# Side-chain requirements for a minibinder against a DUF4251 protein

The face of a β-sheet poses a mixed chemical problem for a binder. Covering its nonpolar side chains releases water favorably, but the neighboring hydroxyls, charges and backbone groups lose water too, and need new partners. The site examined here, on a DUF4251 domain-containing protein from Cytophagales, presented such a mixture across its strands and adjoining loops.

Target sequence: MMKQLLWGIVFFVGLSSQSVFAQKCNMKQFKDKCVTALQRQRGYTFLKSYPLDGQGGVKKKIKYSYILSRGNTYLLTMANRRADAKGISVTITTSSGKTLLSSYDESKKKFHAVVGFKPKVTGIYYFTFEFQNTRNYCAASVLGFKR

Starting sequence of the 74-residue, three-helix minibinder: GPDDDENTPDEIREMRAAAEEYLRENGDDGDPEMVAAARLMLRLVNRGDRGIARAYRDFNANRSAMLEEALRSQ

Co-folded model of the target and the binder:
Amino acid sequence: MMKQLLWGIVFFVGLSSQSVFAQKCNMKQFKDKCVTALQRQRGYTFLKSYPLDGQGGVKKKIKYSYILSRGNTYLLTMANRRADAKGISVTITTSSGKTLLSSYDESKKKFHAVVGFKPKVTGIYYFTFEFQNTRNYCAASVLGFKR
Amino acid sequence: GPDDDENTPDEIREMRAAAEEYLRENGDDGDPEMVAAARLMLRLVNRGDRGIARAYRDFNANRSAMLEEALRSQ
Repeated sequence: MMKQLLWGIVFFVGLSSQSVFAQKCNMKQFKDKCVTALQRQRGYTFLKSYPLDGQGGVKKKIKYSYILSRGNTYLLTMANRRADAKGISVTITTSSGKTLLSSYDESKKKFHAVVGFKPKVTGIYYFTFEFQNTRNYCAASVLGFKR
Repeated sequence: GPDDDENTPDEIREMRAAAEEYLRENGDDGDPEMVAAARLMLRLVNRGDRGIARAYRDFNANRSAMLEEALRSQ
């Protein structure tokens, strides 16, 4: 009788665990962290936000684009549940596919939650966000600029 | 910056190619803001407009000002 009750408890716990994997990515809290991080940078103003919902790992890369102007300086801030946006990186490329920078430092194996760049030409730029070395597939990013 | 209003020949070629490719791939179902901005870029490039960089600085500044006002109201 007690062995059958223990089996029943284990079975119910297993079923409860499956429902946890369907939890919704609430990116608003991470967007708010990104805006706060941007506001700590003197002279930067908000331009656009980017939801980063990896859908439990189905999407490991998420790509956005924006038109950026020569003469402005831009910041991308990133946030997730981890300190320093650990596990999320961004790579910034030109429309021709040239890589300008990455927020992940390969030599130090370190994620940076803020990256800045100053485009040399006005044009379309691509931001490829990647979930790396993580099971945390919920994040946000914010773009700001300074003249 | 001196002469921020003038585009180089390389900038013109890149802007045209990028705007045409973006619209080809995204014109029907892309982000409406990006589609509109790419169409404006192509129009300005095709007219030989010398103020393209300034036009996009004004666009970004106006967009940013509207969003900053909304954030302050919350």

All structures and changes in binding were predicted by computation, without laboratory measurement. Each variant carried one swap and was compared with the working design, the best sequence up to that point.

## 1. A37E

Relative to the starting design, A37E was predicted to bind far worse. Binder A37, in helix 2, had rested against target I67, whereas the glutamate variant could not be placed with confidence. A larger, charged group probably could not be accommodated against this hydrocarbon.

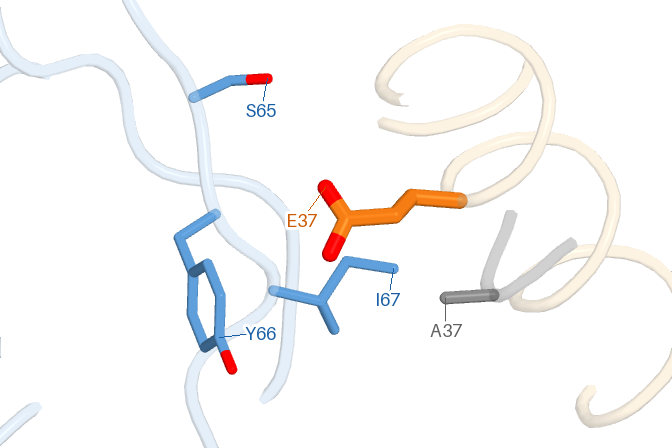
A37E beside target S65, Y66 and I67, with the old side chain gray, the new one orange and target residues blue. Here and below, any dashes link polar atoms that lie close in one sampled model; the text counts only contacts that most of the models share.

## 2. E14Q

Predicted binding held with E14Q. Neither side chain at this helix 1 position touched the target steadily, so the charge appeared dispensable. Elsewhere, binder S64 lost its hydrogen bond to the backbone of target F46 at no evident cost. The swap was not retained.

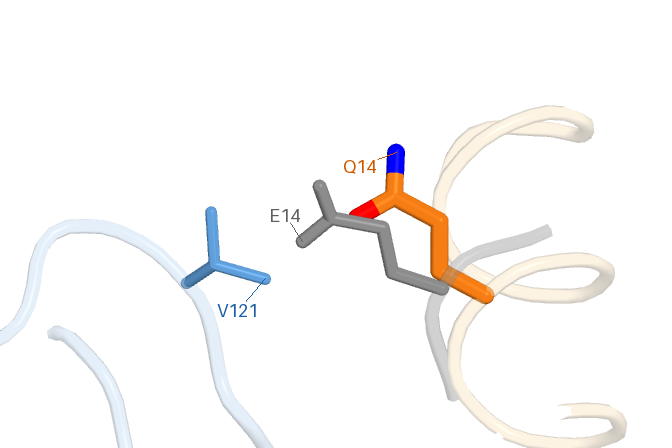
E14Q shown with target V121.

## 3. D31W

Owing to D31W, the modelled complex weakened greatly. Binder D31, in the loop before helix 2, had formed a salt bridge with target K48, and the variant had no reliable binding arrangement. Tryptophan both removed the charge and added bulk, and either could have been responsible.

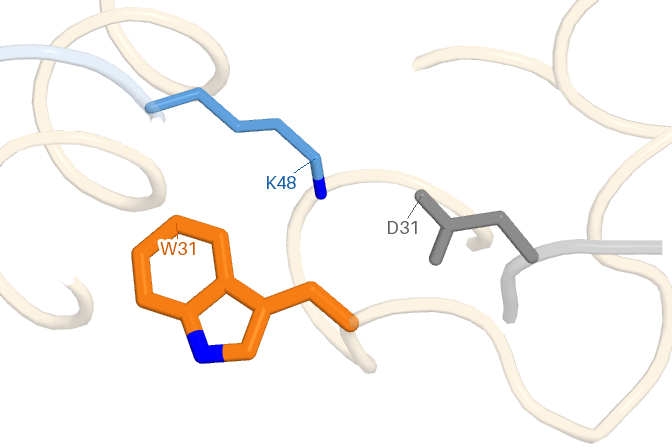
D31W laid onto the earlier design's pose, beside target K48.

## 4. Y22R

Y22R marked a large regression in predicted binding. The ring of binder Y22, in helix 1, had covered target I124; with arginine, the binder's position became uncertain. A flexible, charged side chain was presumably a poor substitute for a broad aromatic face.

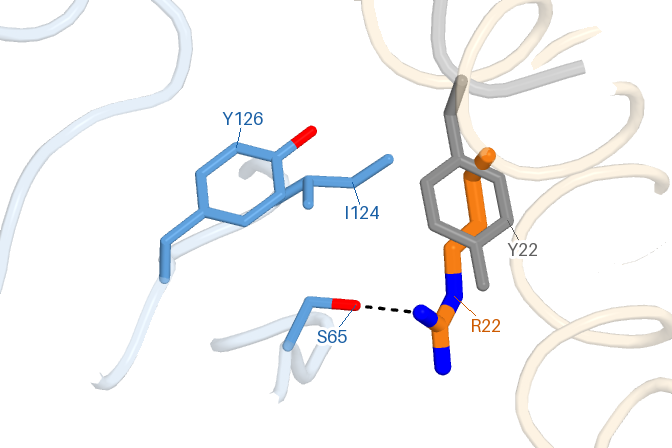
Y22R with target S65, I124 and Y126.

## 5. A53N

Benchmarked against the working design, A53N ranked higher for predicted binding. Binder A53, in helix 3, had only grazed target S69, R70 and T122, whereas asparagine reached far enough to hydrogen-bond with T122. Binder N60 also gained a hydrogen bond to target N72.

In exchange, the backbones of binder E6 and R57 lost hydrogen bonds to target R70 and S69, respectively, and binder M41 left target G123. The new polar pairings apparently outweighed these losses, and A53N was carried forward.

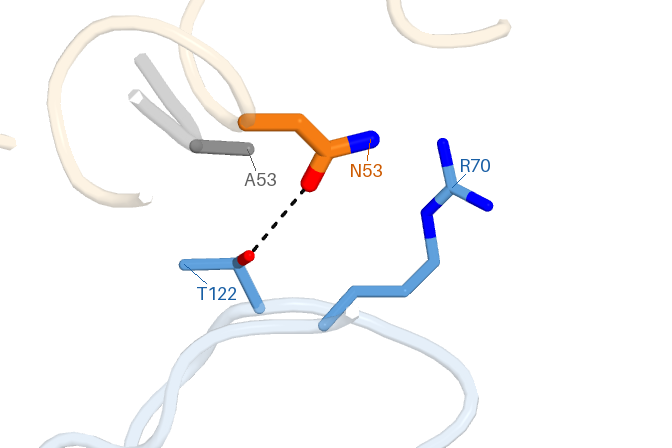
A53N with target R70 and T122.

## 6. M34Y

M34Y was judged strongly detrimental to predicted binding. Binder M34, in helix 2, had lain against target S65, Y66, I67 and I124, but tyrosine yielded no dependable complex. Its rigid ring probably could not follow a surface to which the flexible methionine conformed.

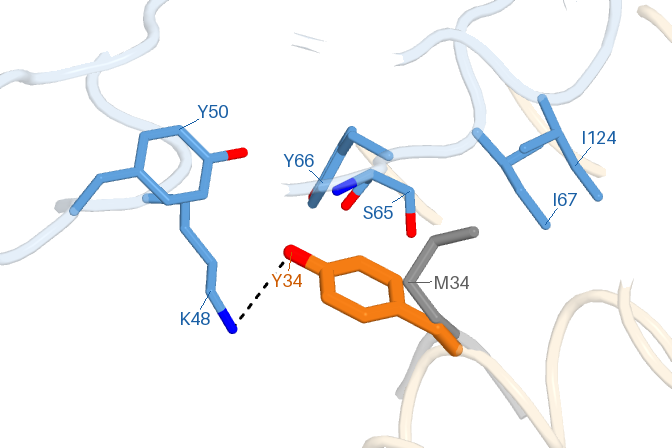
M34Y among target K48, Y50, S65, Y66, I67 and I124.

## 7. M34Q

Compared with the working design, M34Q was computed to bind far worse. No well-defined arrangement replaced methionine's packing around target I67 and I124. Glutamine has a similar length, suggesting that the difficulty lay in burying a polar amide where a thioether had been.

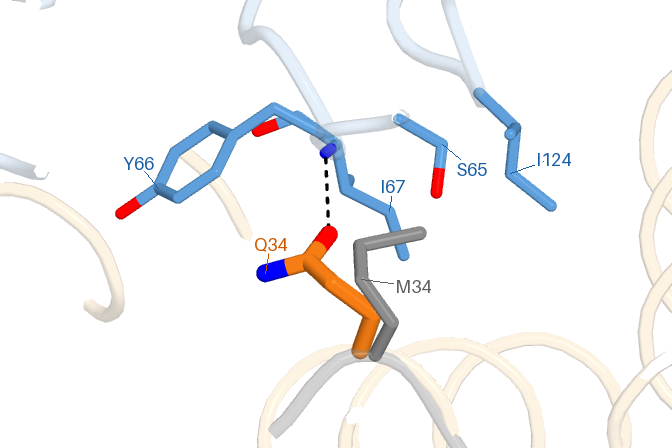
M34Q with target S65, Y66, I67 and I124.

## 8. E21Q

Binding with E21Q was expected to stay about the same. Neither the acid nor the amide at this helix 1 position made a lasting target contact, so there was probably little to gain or lose. The working design kept E21.

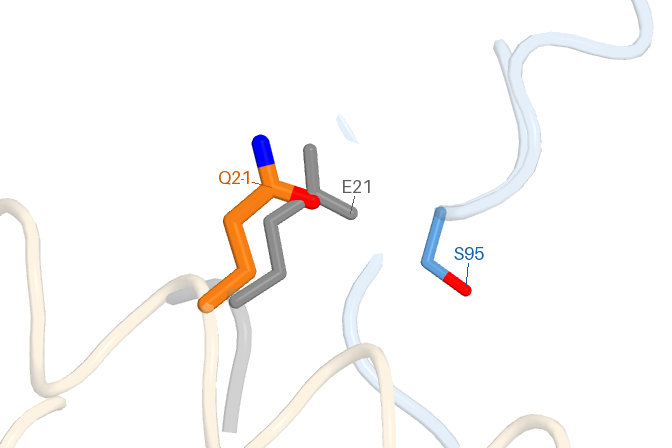
E21Q shown with target S95.

## 9. A19W

With A19W, the predicted complex became much weaker. Binder A19, in helix 1, had lightly touched target I124, and the tryptophan variant found no convincing placement. Light contact need not imply spare room: the indole may have crowded the target or the binder's own helices.

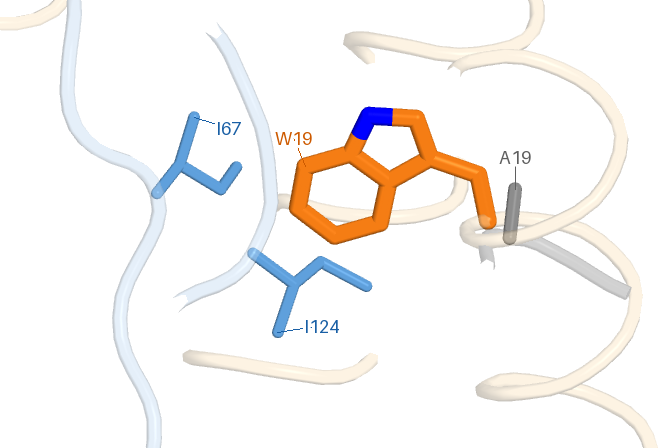
A19W with target I67 and I124.

## 10. Y56M

Y56M represented an improvement in predicted binding. Like tyrosine, methionine at this helix 3 position packed against target I67 and T122, while its backbone hydrogen-bonded to target S69. The gains lay elsewhere: binder M41 now met target G123 and I124, and the backbone of binder R57 recovered its bond to target S69. The slimmer side chain may have let the surfaces settle together. Y56M joined A53N in the working design.

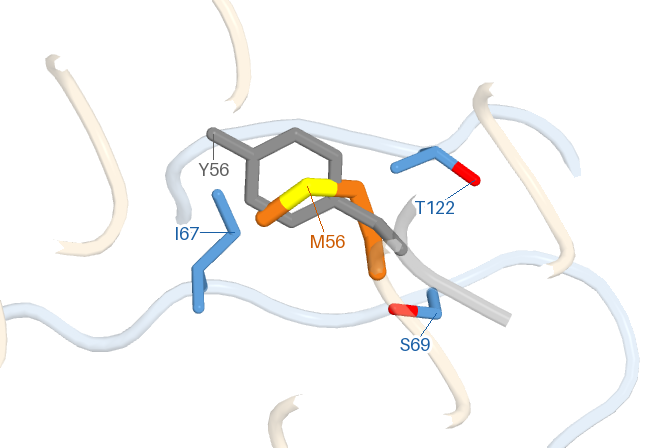
Y56M with target I67, S69 and T122.

## 11. A18Q

Set against the working design, A18Q ranked about equally for predicted binding. Binder A18, in helix 1, had scarcely reached target S95 and I124. Glutamine packed against both and hydrogen-bonded to S95 and the I124 backbone, while binder M41 lost contact with I124. That loss and the cost of dehydrating an amide may have cancelled the gains, and the swap was set aside.

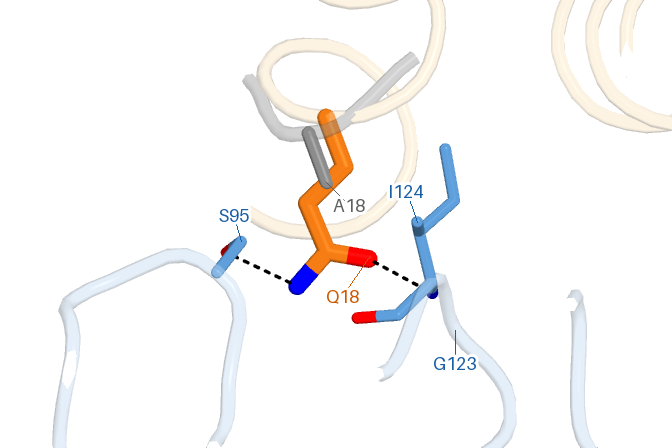
A18Q with target S95, G123 and I124.

## 12. M34L

The computed verdict on M34L was unfavorable. Leucine preserved the packing against target S65, Y66 and I67, but both it and binder M41 lost target I124. Its nonpolar character probably explained the milder penalty than with tyrosine or glutamine, although its shorter, branched chain seemed to lack methionine's reach.

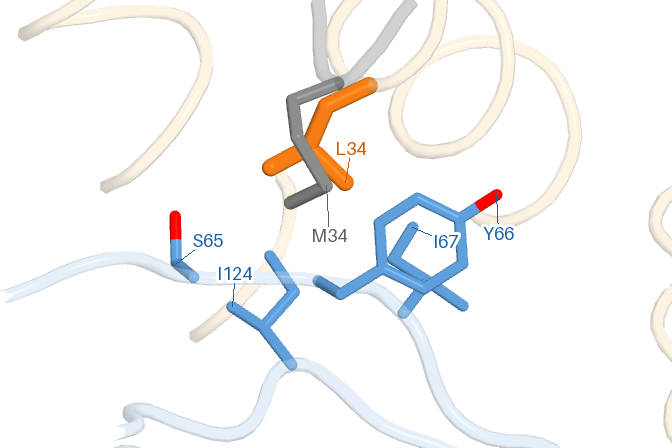
M34L with target S65, Y66, I67 and I124.

## 13. D58E

D58E and the working design were roughly equivalent in predicted binding. Binder D58, in helix 3, had formed a salt bridge with target R147, whereas the longer glutamate made no persistent contact. This ion pair therefore seemed to contribute little. The swap was not adopted.

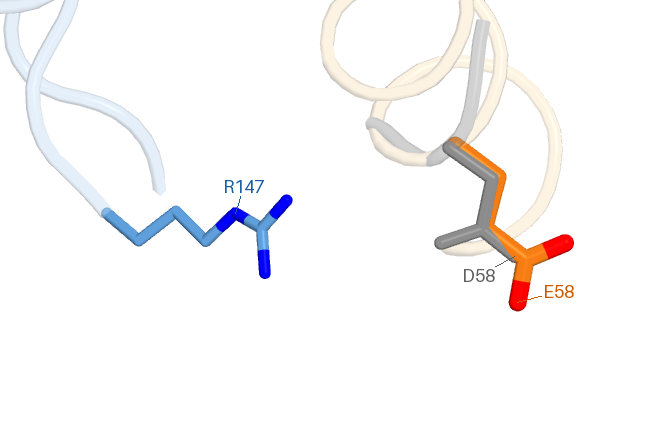
D58E shown with target R147.

## 14. E14I

Predicted binding worsened with E14I. Binder E14 by now brushed target T94, S95 and S96, and isoleucine brushed only S95. Such faint contacts did not readily explain the result. Since glutamine had been tolerated earlier, lost polarity or β-branching within the helix was a likelier cause than lost charge.

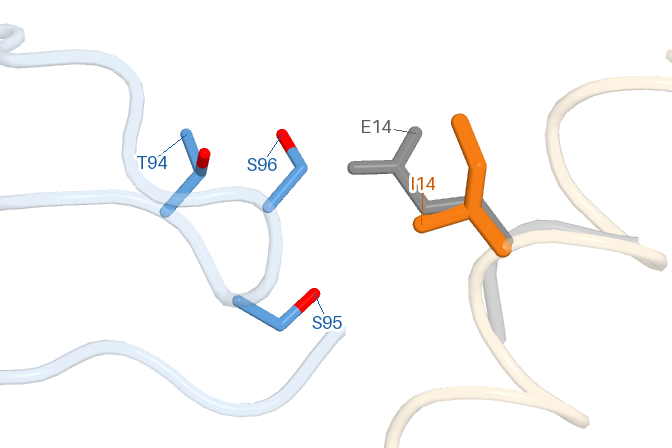
E14I with target T94, S95 and S96.

## 15. A61S

After A61S, the modelled complex remained about as strong as before. Alanine and serine at this helix 3 position both skimmed target F145 and R147, and the added hydroxyl found no steady partner on the target. A61 was retained.

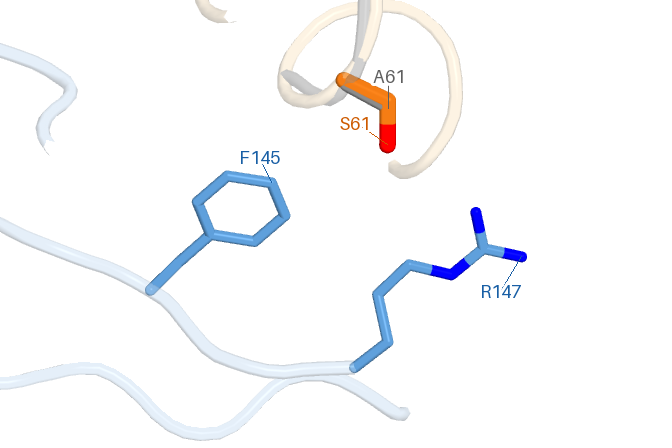
A61S with target F145 and R147.

## 16. S64A

S64A was a predicted improvement on the working design. Both residues packed from helix 3 against target F145, and binder N53 gained packing against target R70. The serine's initial hydrogen bonds to target T45 and F46 were already absent, so alanine may have helped by removing an unpaired hydroxyl or by stabilizing the helix. S64A was carried forward with A53N/Y56M.

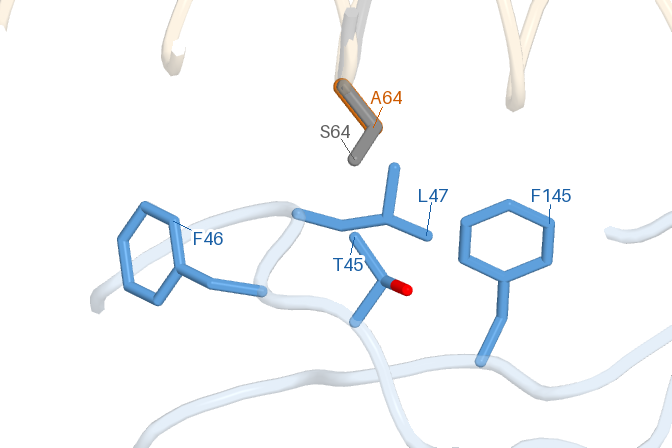
S64A with target T45, F46, L47 and F145.

## 17. A17R

Ranked by predicted binding, A17R stood about level with the working design. Binder A17, in helix 1, had made no consistent contact, while arginine hydrogen-bonded to the backbone of target S95. However, target I67 lost its packing with binder F59 and its backbone hydrogen bond with binder N60. These changes may have offset one another, and the swap was not kept.

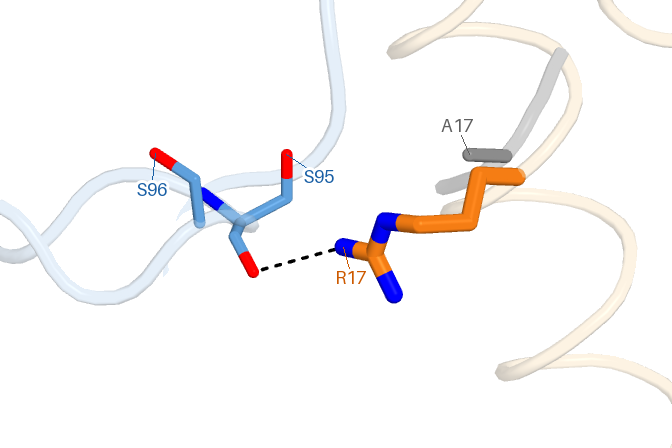
A17R with target S95 and S96.

## 18. M15N

M15N was assessed as highly detrimental to modelled binding. Binder M15, in helix 1, had packed against target T122, whereas asparagine hydrogen-bonded to that residue's backbone. Binder N60 gained contact with target F145, but binder M41, N53 and R57 lost packing against target I124, R70 and G71, respectively. A hydrogen bond apparently could not replace methionine's nonpolar bulk.

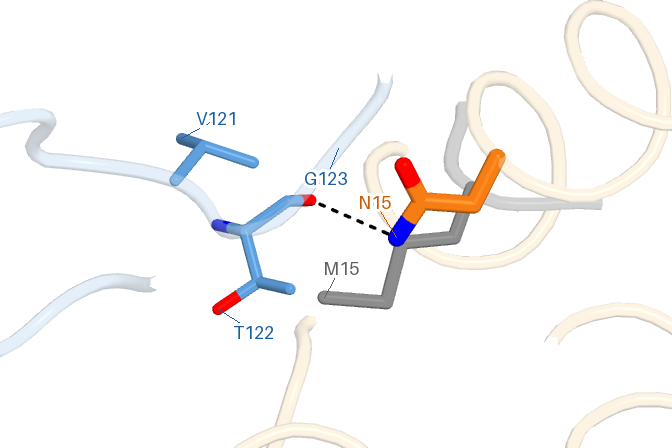
M15N with target V121, T122 and G123.

## 19. Y22M

Relative to the working design, Y22M was predicted to bind worse. Methionine still covered target I124, now joined by binder A18, but binder N53 and F59 lost packing against target R70 and I67, respectively. Together with the larger penalty for arginine, this suggested that a nonpolar chain could partly replace tyrosine, but that the ring seated the binder better.

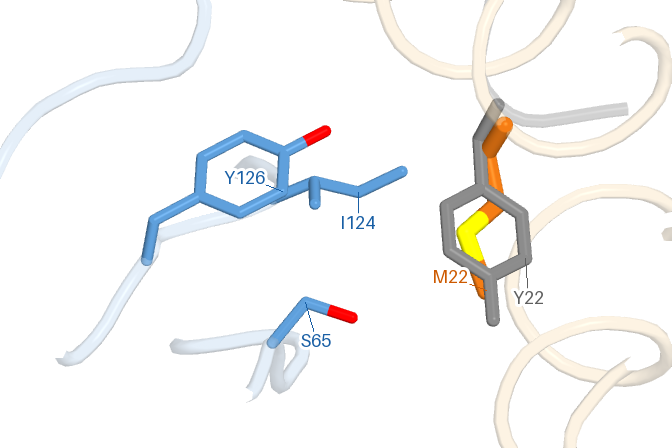
Y22M with target S65, I124 and Y126.

## The resulting design and the preferences of the site

The best design was A53N/Y56M/S64A, which ranked far above the start for predicted binding and had a confidently modelled interface.

Final sequence: GPDDDENTPDEIREMRAAAEEYLRENGDDGDPEMVAAARLMLRLVNRGDRGINRAMRDFNANRAAMLEEALRSQ

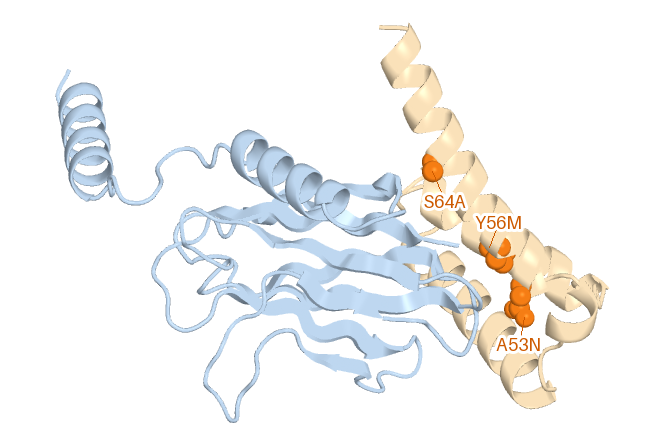
The final complex, with the target pale blue, the binder pale orange and the side chains that differ from the start as orange spheres.

The predictions favored closely fitted, largely nonpolar packing over target I67, T122 and I124, supplied by binder M15, Y22, M34, A37, M41, M56 and F59. Among the residues compared, methionine was preferred at binder positions 15, 34 and 56, tyrosine at 22, and alanine at 19, 37 and 64, the last facing target F145.

Around this patch, the predictions favored an asparagine at binder position 53 to pair with target T122. Binder R57 and N60 hydrogen-bonded in and around the target's S69 loop, and binder D31 and E33 paired with target K48, although of these four only D31 was varied.

The swaps to avoid, by the same predictions, were charged or amide side chains in place of the packing residues at binder positions 15, 22, 34 and 37, bulky rings at 19, 31 and 34, and isoleucine at 14. Extra hydrogen bonds near target S95 brought no net predicted benefit.